# Designing a nanobody against a TraR/DksA family regulator

The target is a TraR/DksA family transcriptional regulator from Micromonosporaceae.

Target sequence: MMTHTLNDRTALLRELLERQLAEHTNQLAELTVHSRQPDQGGRDPDTLRQLIEGARQGVADVTQALKRMSEGSYGVCEACGHDIPTARLEILPAARHCVPCQQRR

Starting nanobody, numbered sequentially along the chain: QVQLQESGGGLVQAGDSLRLSCTTSGSVLDGLSMGWFRQAPGEEREFGASIADNGITLYADSVKGRFTISRDNAKNTVYLQMNSLKAEDTAVYYCAANTLTPLPSSENYRYWGQGTQVTVSS

A model of the two together, with the target as the first chain:
């Protein structure tokens, strides 16, 4: 049903972003605990460092998407200026580019 | 809404190679992190390999050096090249996807395929 307003759609996507922020934050907390264990949770140091950096990047990406929502610039492709399709944002709410622009990167 | 379909499983002999494929639908592969997990009968699902959207790969120690994960975003397909297969590699192999860091834990993956059987006989 296509009766959602822009504000309703944005609110749904904000809630998805907040959920993803919590998930990335939980990943980072778990990895940080493992990094302080003598055996580092059974992982080699380079693998653990890459996992931690990935979780940090996830937090940053979602935080920036929430900032773009508050500034009114969310959902616009940063390369071409066209709207990012809602279906894409529902899967990748922190996306900064539409599919064609993402694939050129 | 992302759907994942594995293919390429089968019966092979120890020492053989096999390539698994995982095709996405309902979304392009771009922006997704992907993983391969496996589960032998009576065992918990075990991490095999993962690949981030930016191409960084992670491997379980049990497969490092023998398995290679790769992605072809143009074909919406992720591959697992399995070389020097051993009887202990016998399992159902699952493709998984998330929009988060591709951590080894299965709980971090939101989308799962139905699995493909790999059987390695001696």
């Amino acid at each position: 049903m296509m009766t959602h307003t822009l504000n309703d759609r944005t609110a749904l996507l904000r809630e998805l972003l907040e959920r993803q922020l919590a998930e990335h934050t939980n990943q980072l907390a778990e990895l940080t605990v493992h990094s302080r264990q003598p055996d580092q949770g059974g992982r080699d140091p380079d693998t653990l460092r890459q996992l931690i950096e990935g979780a940090r990047q996830g937090v940053a990406d979602v935080t920036q998407a929430l900032k773009r929502m508050s500034e009114g610039s969310y959902g616009v492709c940063e390369a071409c200026g066209h709207d990012i399709p809602t279906a894409r944002l529902e899967i990748l709410p922190a996306a900064r580019h539409c599919v064609p622009c993402q694939q050129r990167r | 809404q992302v759907q994942l379909q594995e293919s390429g499983g089968g019966l092979v002999q120890a020492g053989d190679s096999l390539r698994l494929s995982c095709t996405t639908s309902g979304s392009v592969l771009d922006g997704l992190s992907m993983g391969w997990f496996r589960q032998a009968p009576g065992e918990e699902r075990e991490f095999g390999a993962s690949i981030a959207d930016n191409g960084i790969t992670l491997y379980a120690d049990s497969v490092k050096g023998r398995f290679t994960i790769s992605r072809d975003n143009a074909k919406n397909t992720v591959y697992l090249q399995m070389n020097s297969l051993k009887a202990e590699d016998t399992a159902v192999y699952y493709c998984a996807a998330n929009t988060l860091t591709p951590l080894p834990s299965s709980e971090n993956y939101r989308y799962w395929g139905q699995g493909t059987q790999v059987t390695v006989s001696s």

All structures and binding effects described here are predicted by computation, and none has been measured.

## Contacts across the CDR loops

Step 1. What does Ile56→Ala in the binder's CDR2 do?

Result: It ranks better and becomes the current lead. Ile56 rests against target Gln50, whereas Ala56 meets both Gln50 and Leu51. Binder Asn54 gains a hydrogen bond to the Gln50 backbone, and binder Ser27 reaches target Ile91. The smaller side chain may let the loop settle closer to the target helix.

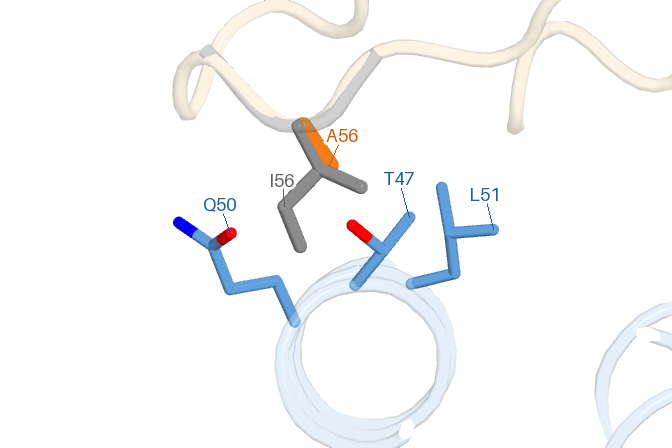
Ile56→Ala, with the old binder laid onto the new pose, the old side chain gray, the new one orange, and target Thr47, Gln50 and Leu51 blue. In every panel, a dashed line is a polar contact in that particular model; the text counts only contacts that most of the models share.

Step 2. How does the lead respond to Asp30→Ser in CDR1 with Thr99→Ile in CDR3?

Result: Predicted affinity holds about level, and the lead stays. Either residue at position 30 only grazes target Leu92 and Gln102. Ile99 still touches target Gln20 and Leu92 but lacks threonine's hydrogen bond to Gln20, and binder Asn108 loses its bond to target Gln27. Added nonpolar contact may offset those losses.

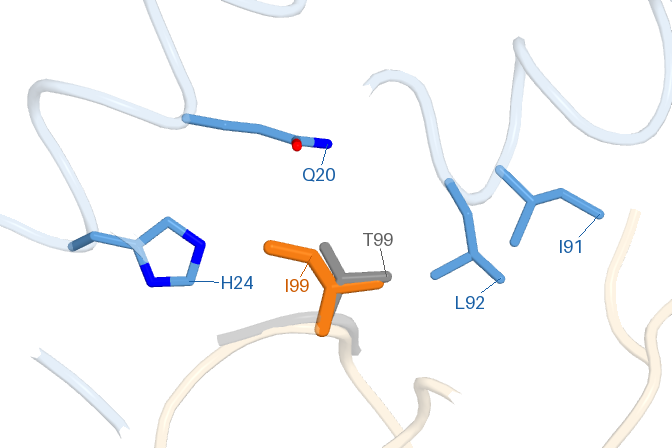
Thr99→Ile beside target Gln20, His24, Ile91 and Leu92.

Step 3. What follows from Val28→Ile in CDR1?

Result: The replacement is predicted to boost binding and is carried forward. Valine contacts target Val99, while isoleucine also reaches Gln102 and Gln103. Its extra carbon probably covers more of this helix while preserving the branched, hydrophobic fit.

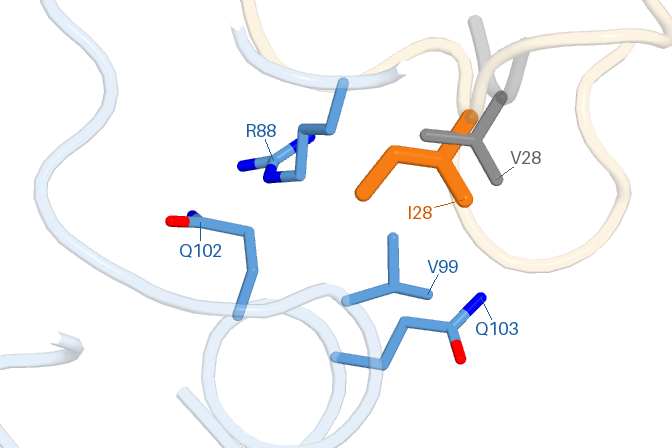
Val28→Ile with target Arg88, Val99, Gln102 and Gln103.

## CDR2, CDR3 and the helices they face

Step 4. How does Leu100→Asn in CDR3 compare?

Result: It ranks about the same and is not adopted. Leucine lies against target Glu23, His24 and Gln27. Asparagine gives up His24 but hydrogen-bonds to Glu23, plausibly an even trade on this polar surface. CDR1 contacts also shift, with binder Ile28 leaving target Val99 and Gln102 for Leu92.

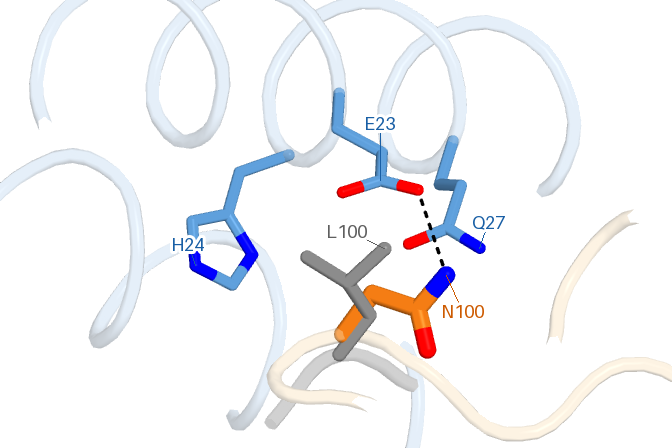
Leu100→Asn facing target Glu23, His24 and Gln27.

Step 5. What is the effect of Asp53→Asn in CDR2?

Result: The variant scores below the current lead and is dropped. Neither residue touches the target consistently, so direct contacts do not explain the cost of removing this charge. The effect may be indirect, since binder Ile28 trades target Val99 and Gln102 for Ile91.

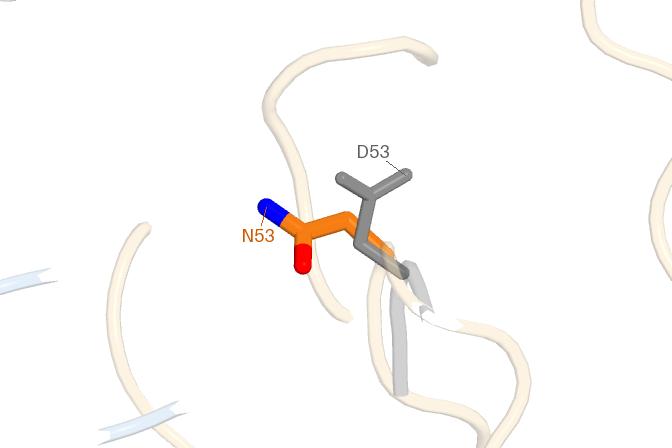
Asp53→Asn, with no target residue near enough to draw.

Step 6. What happens with Thr101→Lys in CDR3?

Result: Predicted affinity falls sharply, so Thr101 stays. It forms a backbone hydrogen bond to target Gln27 and sits against Leu51. Lysine touches target Gln27 and Gly54 but keeps neither original interaction, and binder Leu100 and Leu103 also lose Gln27. The long, charged chain probably displaces the loop.

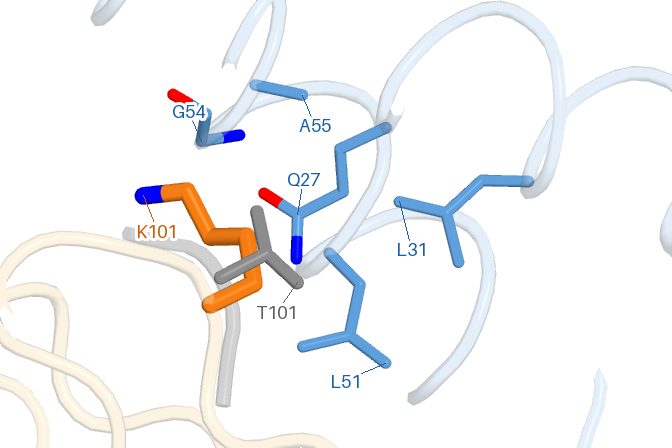
Thr101→Lys among target Gln27, Leu31, Leu51, Gly54 and Ala55.

Step 7. How do Asp53→Asn and Leu100→Asn behave together?

Result: The pair ranks about level with the current lead, which stands. Binder position 53 still has no stable contact, and Asn100 retains target Gln27 while losing Glu23 and His24. The contacts do not show why the penalty of Asp53→Asn alone disappears.

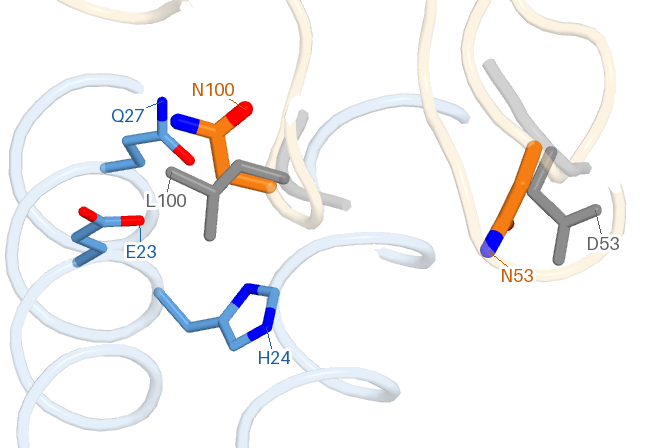
Leu100→Asn and Asp53→Asn, with target Glu23, His24 and Gln27.

Step 8. What about Asn98→Gly with Leu100→Asn, both in CDR3?

Result: This design is expected to be a stronger binder, and both replacements enter the lead. Position 98 has no lasting target contact before or after, Asn100 keeps only target Gln27, and binder Asp30 gains a hydrogen bond to target Gln102. Because Leu100→Asn alone is neutral, glycine seems to make the difference in this pairing, perhaps by letting the loop bend more freely.

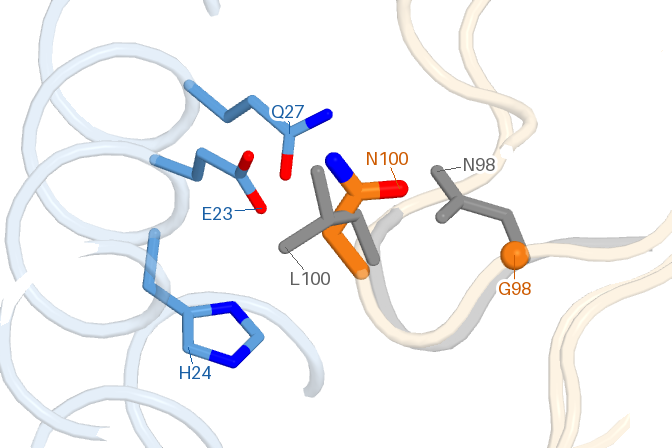
Leu100→Asn and Asn98→Gly, with target Glu23, His24 and Gln27.

Step 9. Where does Leu58→Ile in CDR2 rank?

Result: It roughly ties with the current lead, so Leu58 remains. Both isomers meet target Leu51, suggesting that either shape suits this hydrophobic spot. Elsewhere, the bond from binder Asp30 to target Gln102 disappears, as does binder Thr101's contact with Leu51. Binder Arg110 no longer lies near the like-charged target Arg19, which may compensate.

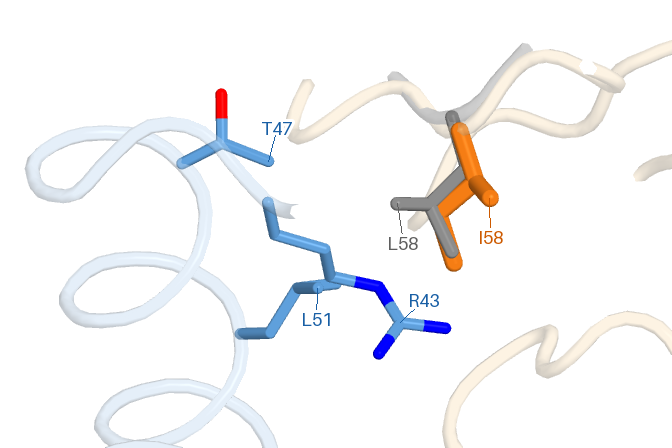
Leu58→Ile near target Arg43, Thr47 and Leu51.

## CDR1 and the patch around target Leu92

Step 10. What comes of Gly31→Met in CDR1 with Leu58→Tyr in CDR2?

Result: The design ranks far worse and is set aside. In the lead, Gly31 brushes target Leu92 and Leu58 contacts target Leu51. The variant cannot be placed reliably on the target, so its contacts are unknown. Either larger side chain could crowd the interface, and this step cannot separate them.

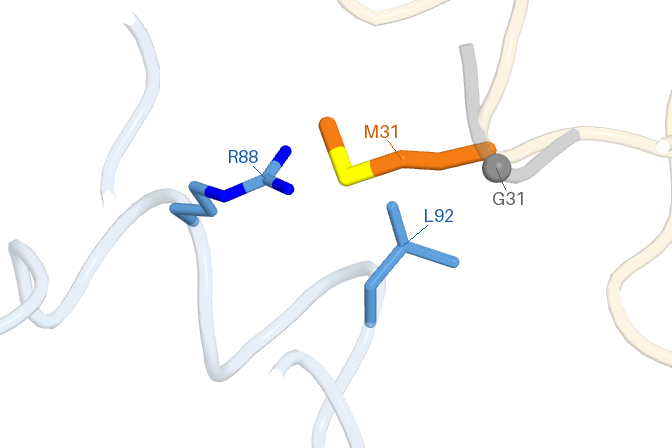
Gly31→Met laid onto the earlier design's pose, near target Arg88 and Leu92.

Step 11. How do Ser27→Met and Ile28→Thr in CDR1 fare?

Result: Together they are predicted to diminish binding, and neither is kept. Met27 adds target Leu92 to serine's contact with Ile91. Thr28, however, only skims target Arg88, Val99 and Gln103, where isoleucine fits against Val99, Gln102 and Gln103. Binder Asp30 swaps its bond to target Gln102 for a salt bridge with Arg88. Lost packing at position 28 is a plausible cause, though it is not isolated.

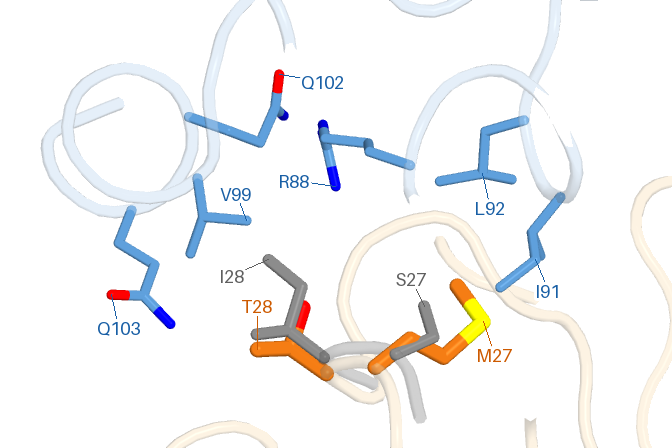
Ile28→Thr and Ser27→Met, with target Arg88, Ile91, Leu92, Val99, Gln102 and Gln103.

Step 12. What does Gly31→Trp in CDR1 do?

Result: It scores far below the current lead, which keeps glycine. The light touch on target Leu92 gives way to a complex with no dependable arrangement. Position 31 probably has little room, or needs a backbone shape that glycine adopts easily. Either reading also fits step 10.

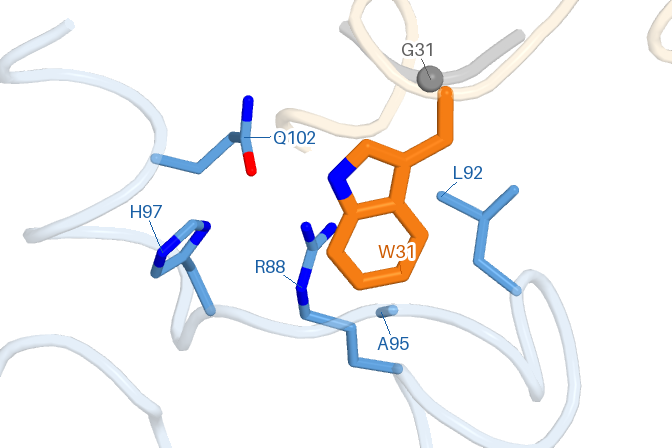
Gly31→Trp laid onto the earlier design's pose, with target Arg88, Leu92, Ala95, His97 and Gln102.

## Around target Gln27, Gln50 and Ile91

Step 13. What is the effect of Leu103→Ala in CDR3?

Result: Predicted affinity falls steeply, and the lead is unchanged. Leucine lies against target Gln27, while the alanine variant has no trustworthy modelled position. A methyl group is probably too short to supply the same packing.

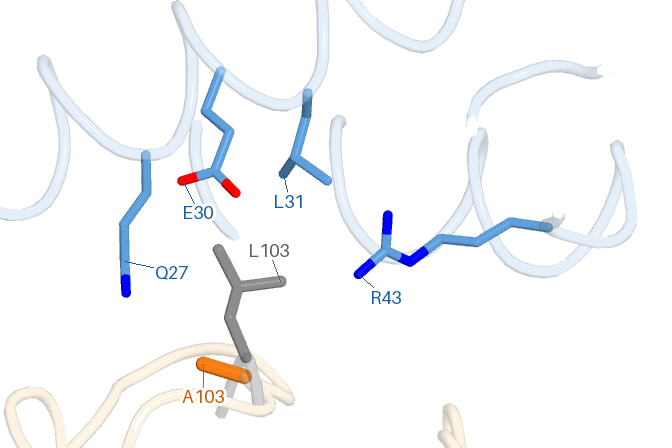
Leu103→Ala laid onto the earlier design's pose, with target Gln27, Glu30, Leu31 and Arg43.

Step 14. How does Ala56→Ile in CDR2 combine with Asn108→Gln in CDR3?

Result: The variant is expected to be a much weaker binder and is discarded. Gln108 preserves the hydrogen bond to target Gln27, while Ile56 keeps target Gln50 but loses Leu51. CDR1 also loses contacts with target Ile91, Gln102 and Gln103. Undoing step 1 probably contributes, although the longer side chain at position 108 may matter too.

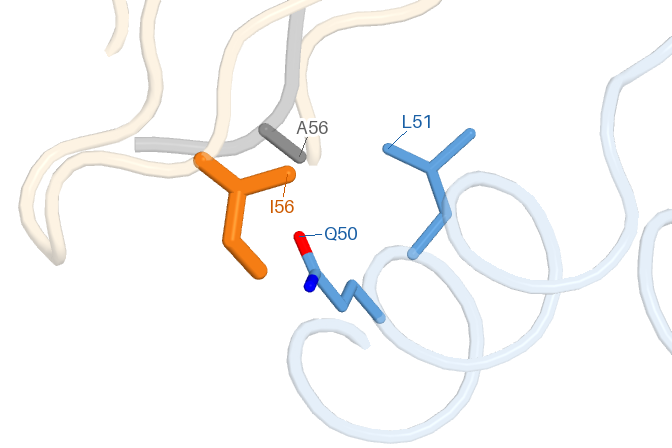
Ala56→Ile beside target Gln50 and Leu51.

Step 15. What follows from Asn54→Leu in CDR2?

Result: It ranks far worse, so Asn54 stays. Asparagine's backbone hydrogen-bonds to target Gln50, and its side chain bonds to the Gln50 backbone. Leucine merely grazes target Gly54. It is similar in size but has no side-chain amide, which suggests that this site depends on polar pairing.

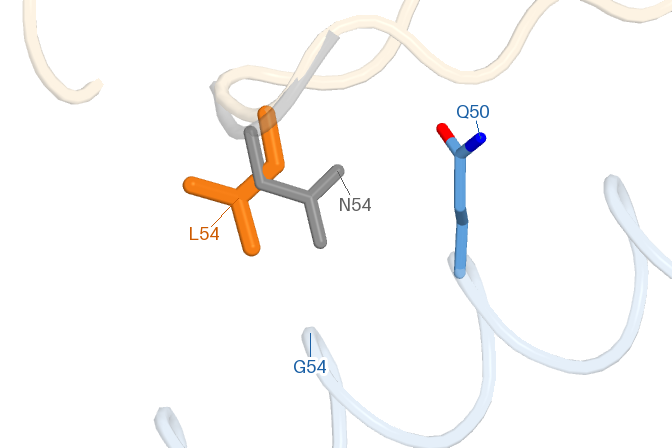
Asn54→Leu with target Gln50 and Gly54.

Step 16. What happens with Ser27→Asp and Leu32→Phe in CDR1?

Result: The pair is predicted to diminish binding greatly and is not retained. Phe32 presses against target Ile91 and Leu92, which leucine hardly reaches, but Asp27 loses serine's contact with Ile91 and only brushes Val99. Contacts shift in every loop: binder Ile28 loses target Val99, binder Thr99 loses target Leu92, and binder Asn54 loses its backbone bond to target Gln50. Charge beside a hydrophobic patch, added bulk or both could be responsible.

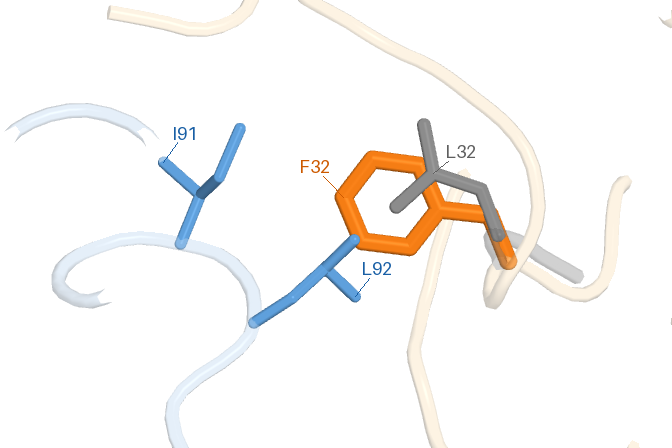
Leu32→Phe beside target Ile91 and Leu92.

Step 17. Where does Leu103→Asp in CDR3 rank?

Result: It lands far below the current lead and is dropped. Leucine contacts target Gln27, but with aspartate the model finds no convincing complex. The shorter, charged side chain probably sacrifices packing and may be repelled by nearby target Glu30.

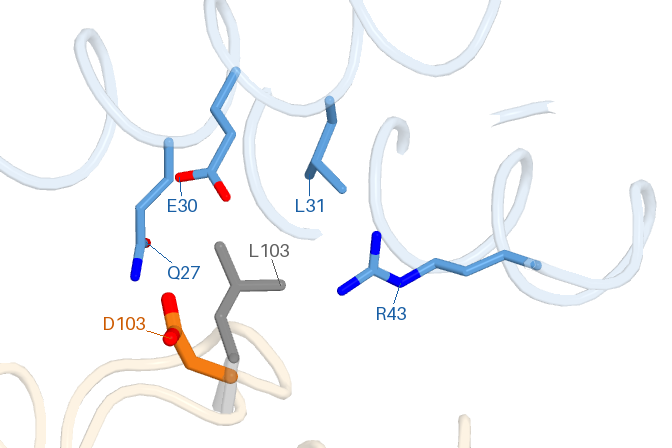
Leu103→Asp laid onto the earlier design's pose, with target Gln27, Glu30, Leu31 and Arg43.

Step 18. How does Leu103→Tyr in CDR3 compare?

Result: Predicted affinity falls a long way, and leucine is kept. Tyrosine maintains contact with target Gln27 and adds a hydrogen bond to His24. Yet binder Ser27 loses target Ile91, binder Asp30 loses its bond to target Gln102, and binder Asn54 loses its backbone bond to target Gln50. Fitting the ring may shift the whole nanobody, at a cost greater than the local gain.

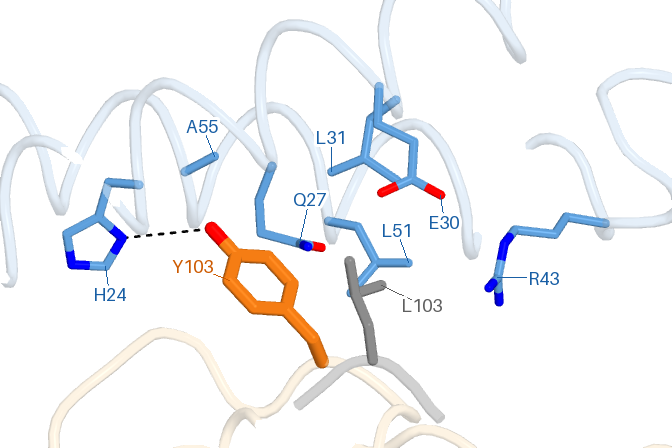
Leu103→Tyr among target His24, Gln27, Glu30, Leu31 and Leu51.

## What this target wants from a binder

The best design overall is the lead from step 8, carrying Val28→Ile, Ile56→Ala, Asn98→Gly and Leu100→Asn. It ranks far better than the starting nanobody, and its interface is predicted with confidence.

Final sequence: QVQLQESGGGLVQAGDSLRLSCTTSGSILDGLSMGWFRQAPGEEREFGASIADNGATLYADSVKGRFTISRDNAKNTVYLQMNSLKAEDTAVYYCAAGTNTPLPSSENYRYWGQGTQVTVSS

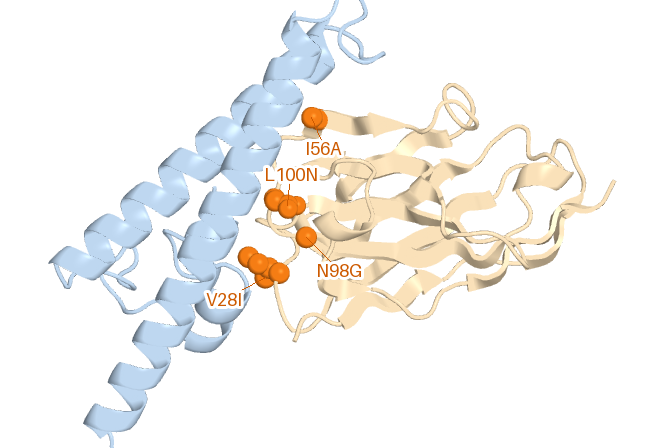
The whole final complex, with the target pale blue, the binder pale orange and the side chains that differ from the start as orange spheres.

In CDR3, the predictions favor a loop gathered around target Gln27. Binder Thr101 and Asn108 hydrogen-bond to it, while Asn100 and Leu103 lie against it. Position 103 appears to need a medium-sized hydrophobic side chain, and position 101 prefers compact threonine to lysine. Position 100 accepts leucine or asparagine, with Gly98 favored alongside the latter. Along the same helix, binder Thr99 bonds to target Gln20, and binder Arg110 forms a salt bridge with target Glu23.

In CDR2, they favor the amide of Asn54 for bonding to target Gln50, a small alanine at position 56, and leucine or isoleucine at position 58 against target Leu51. In CDR1, they favor hydrophobic Ile28 against target Val99, Gln102 and Gln103, with binder Ser27 beside target Ile91 and glycine retained at binder position 31.

The predictions weigh against bulk at binder position 31, leucine at 54, lysine at 101, and alanine, aspartate or tyrosine at 103. Aspartate at 27 and threonine at 28 are also suspect, though each appears only with another replacement. Above all, they favor keeping the three loops engaged together, since a new contact in one seems worth little if it unseats the others.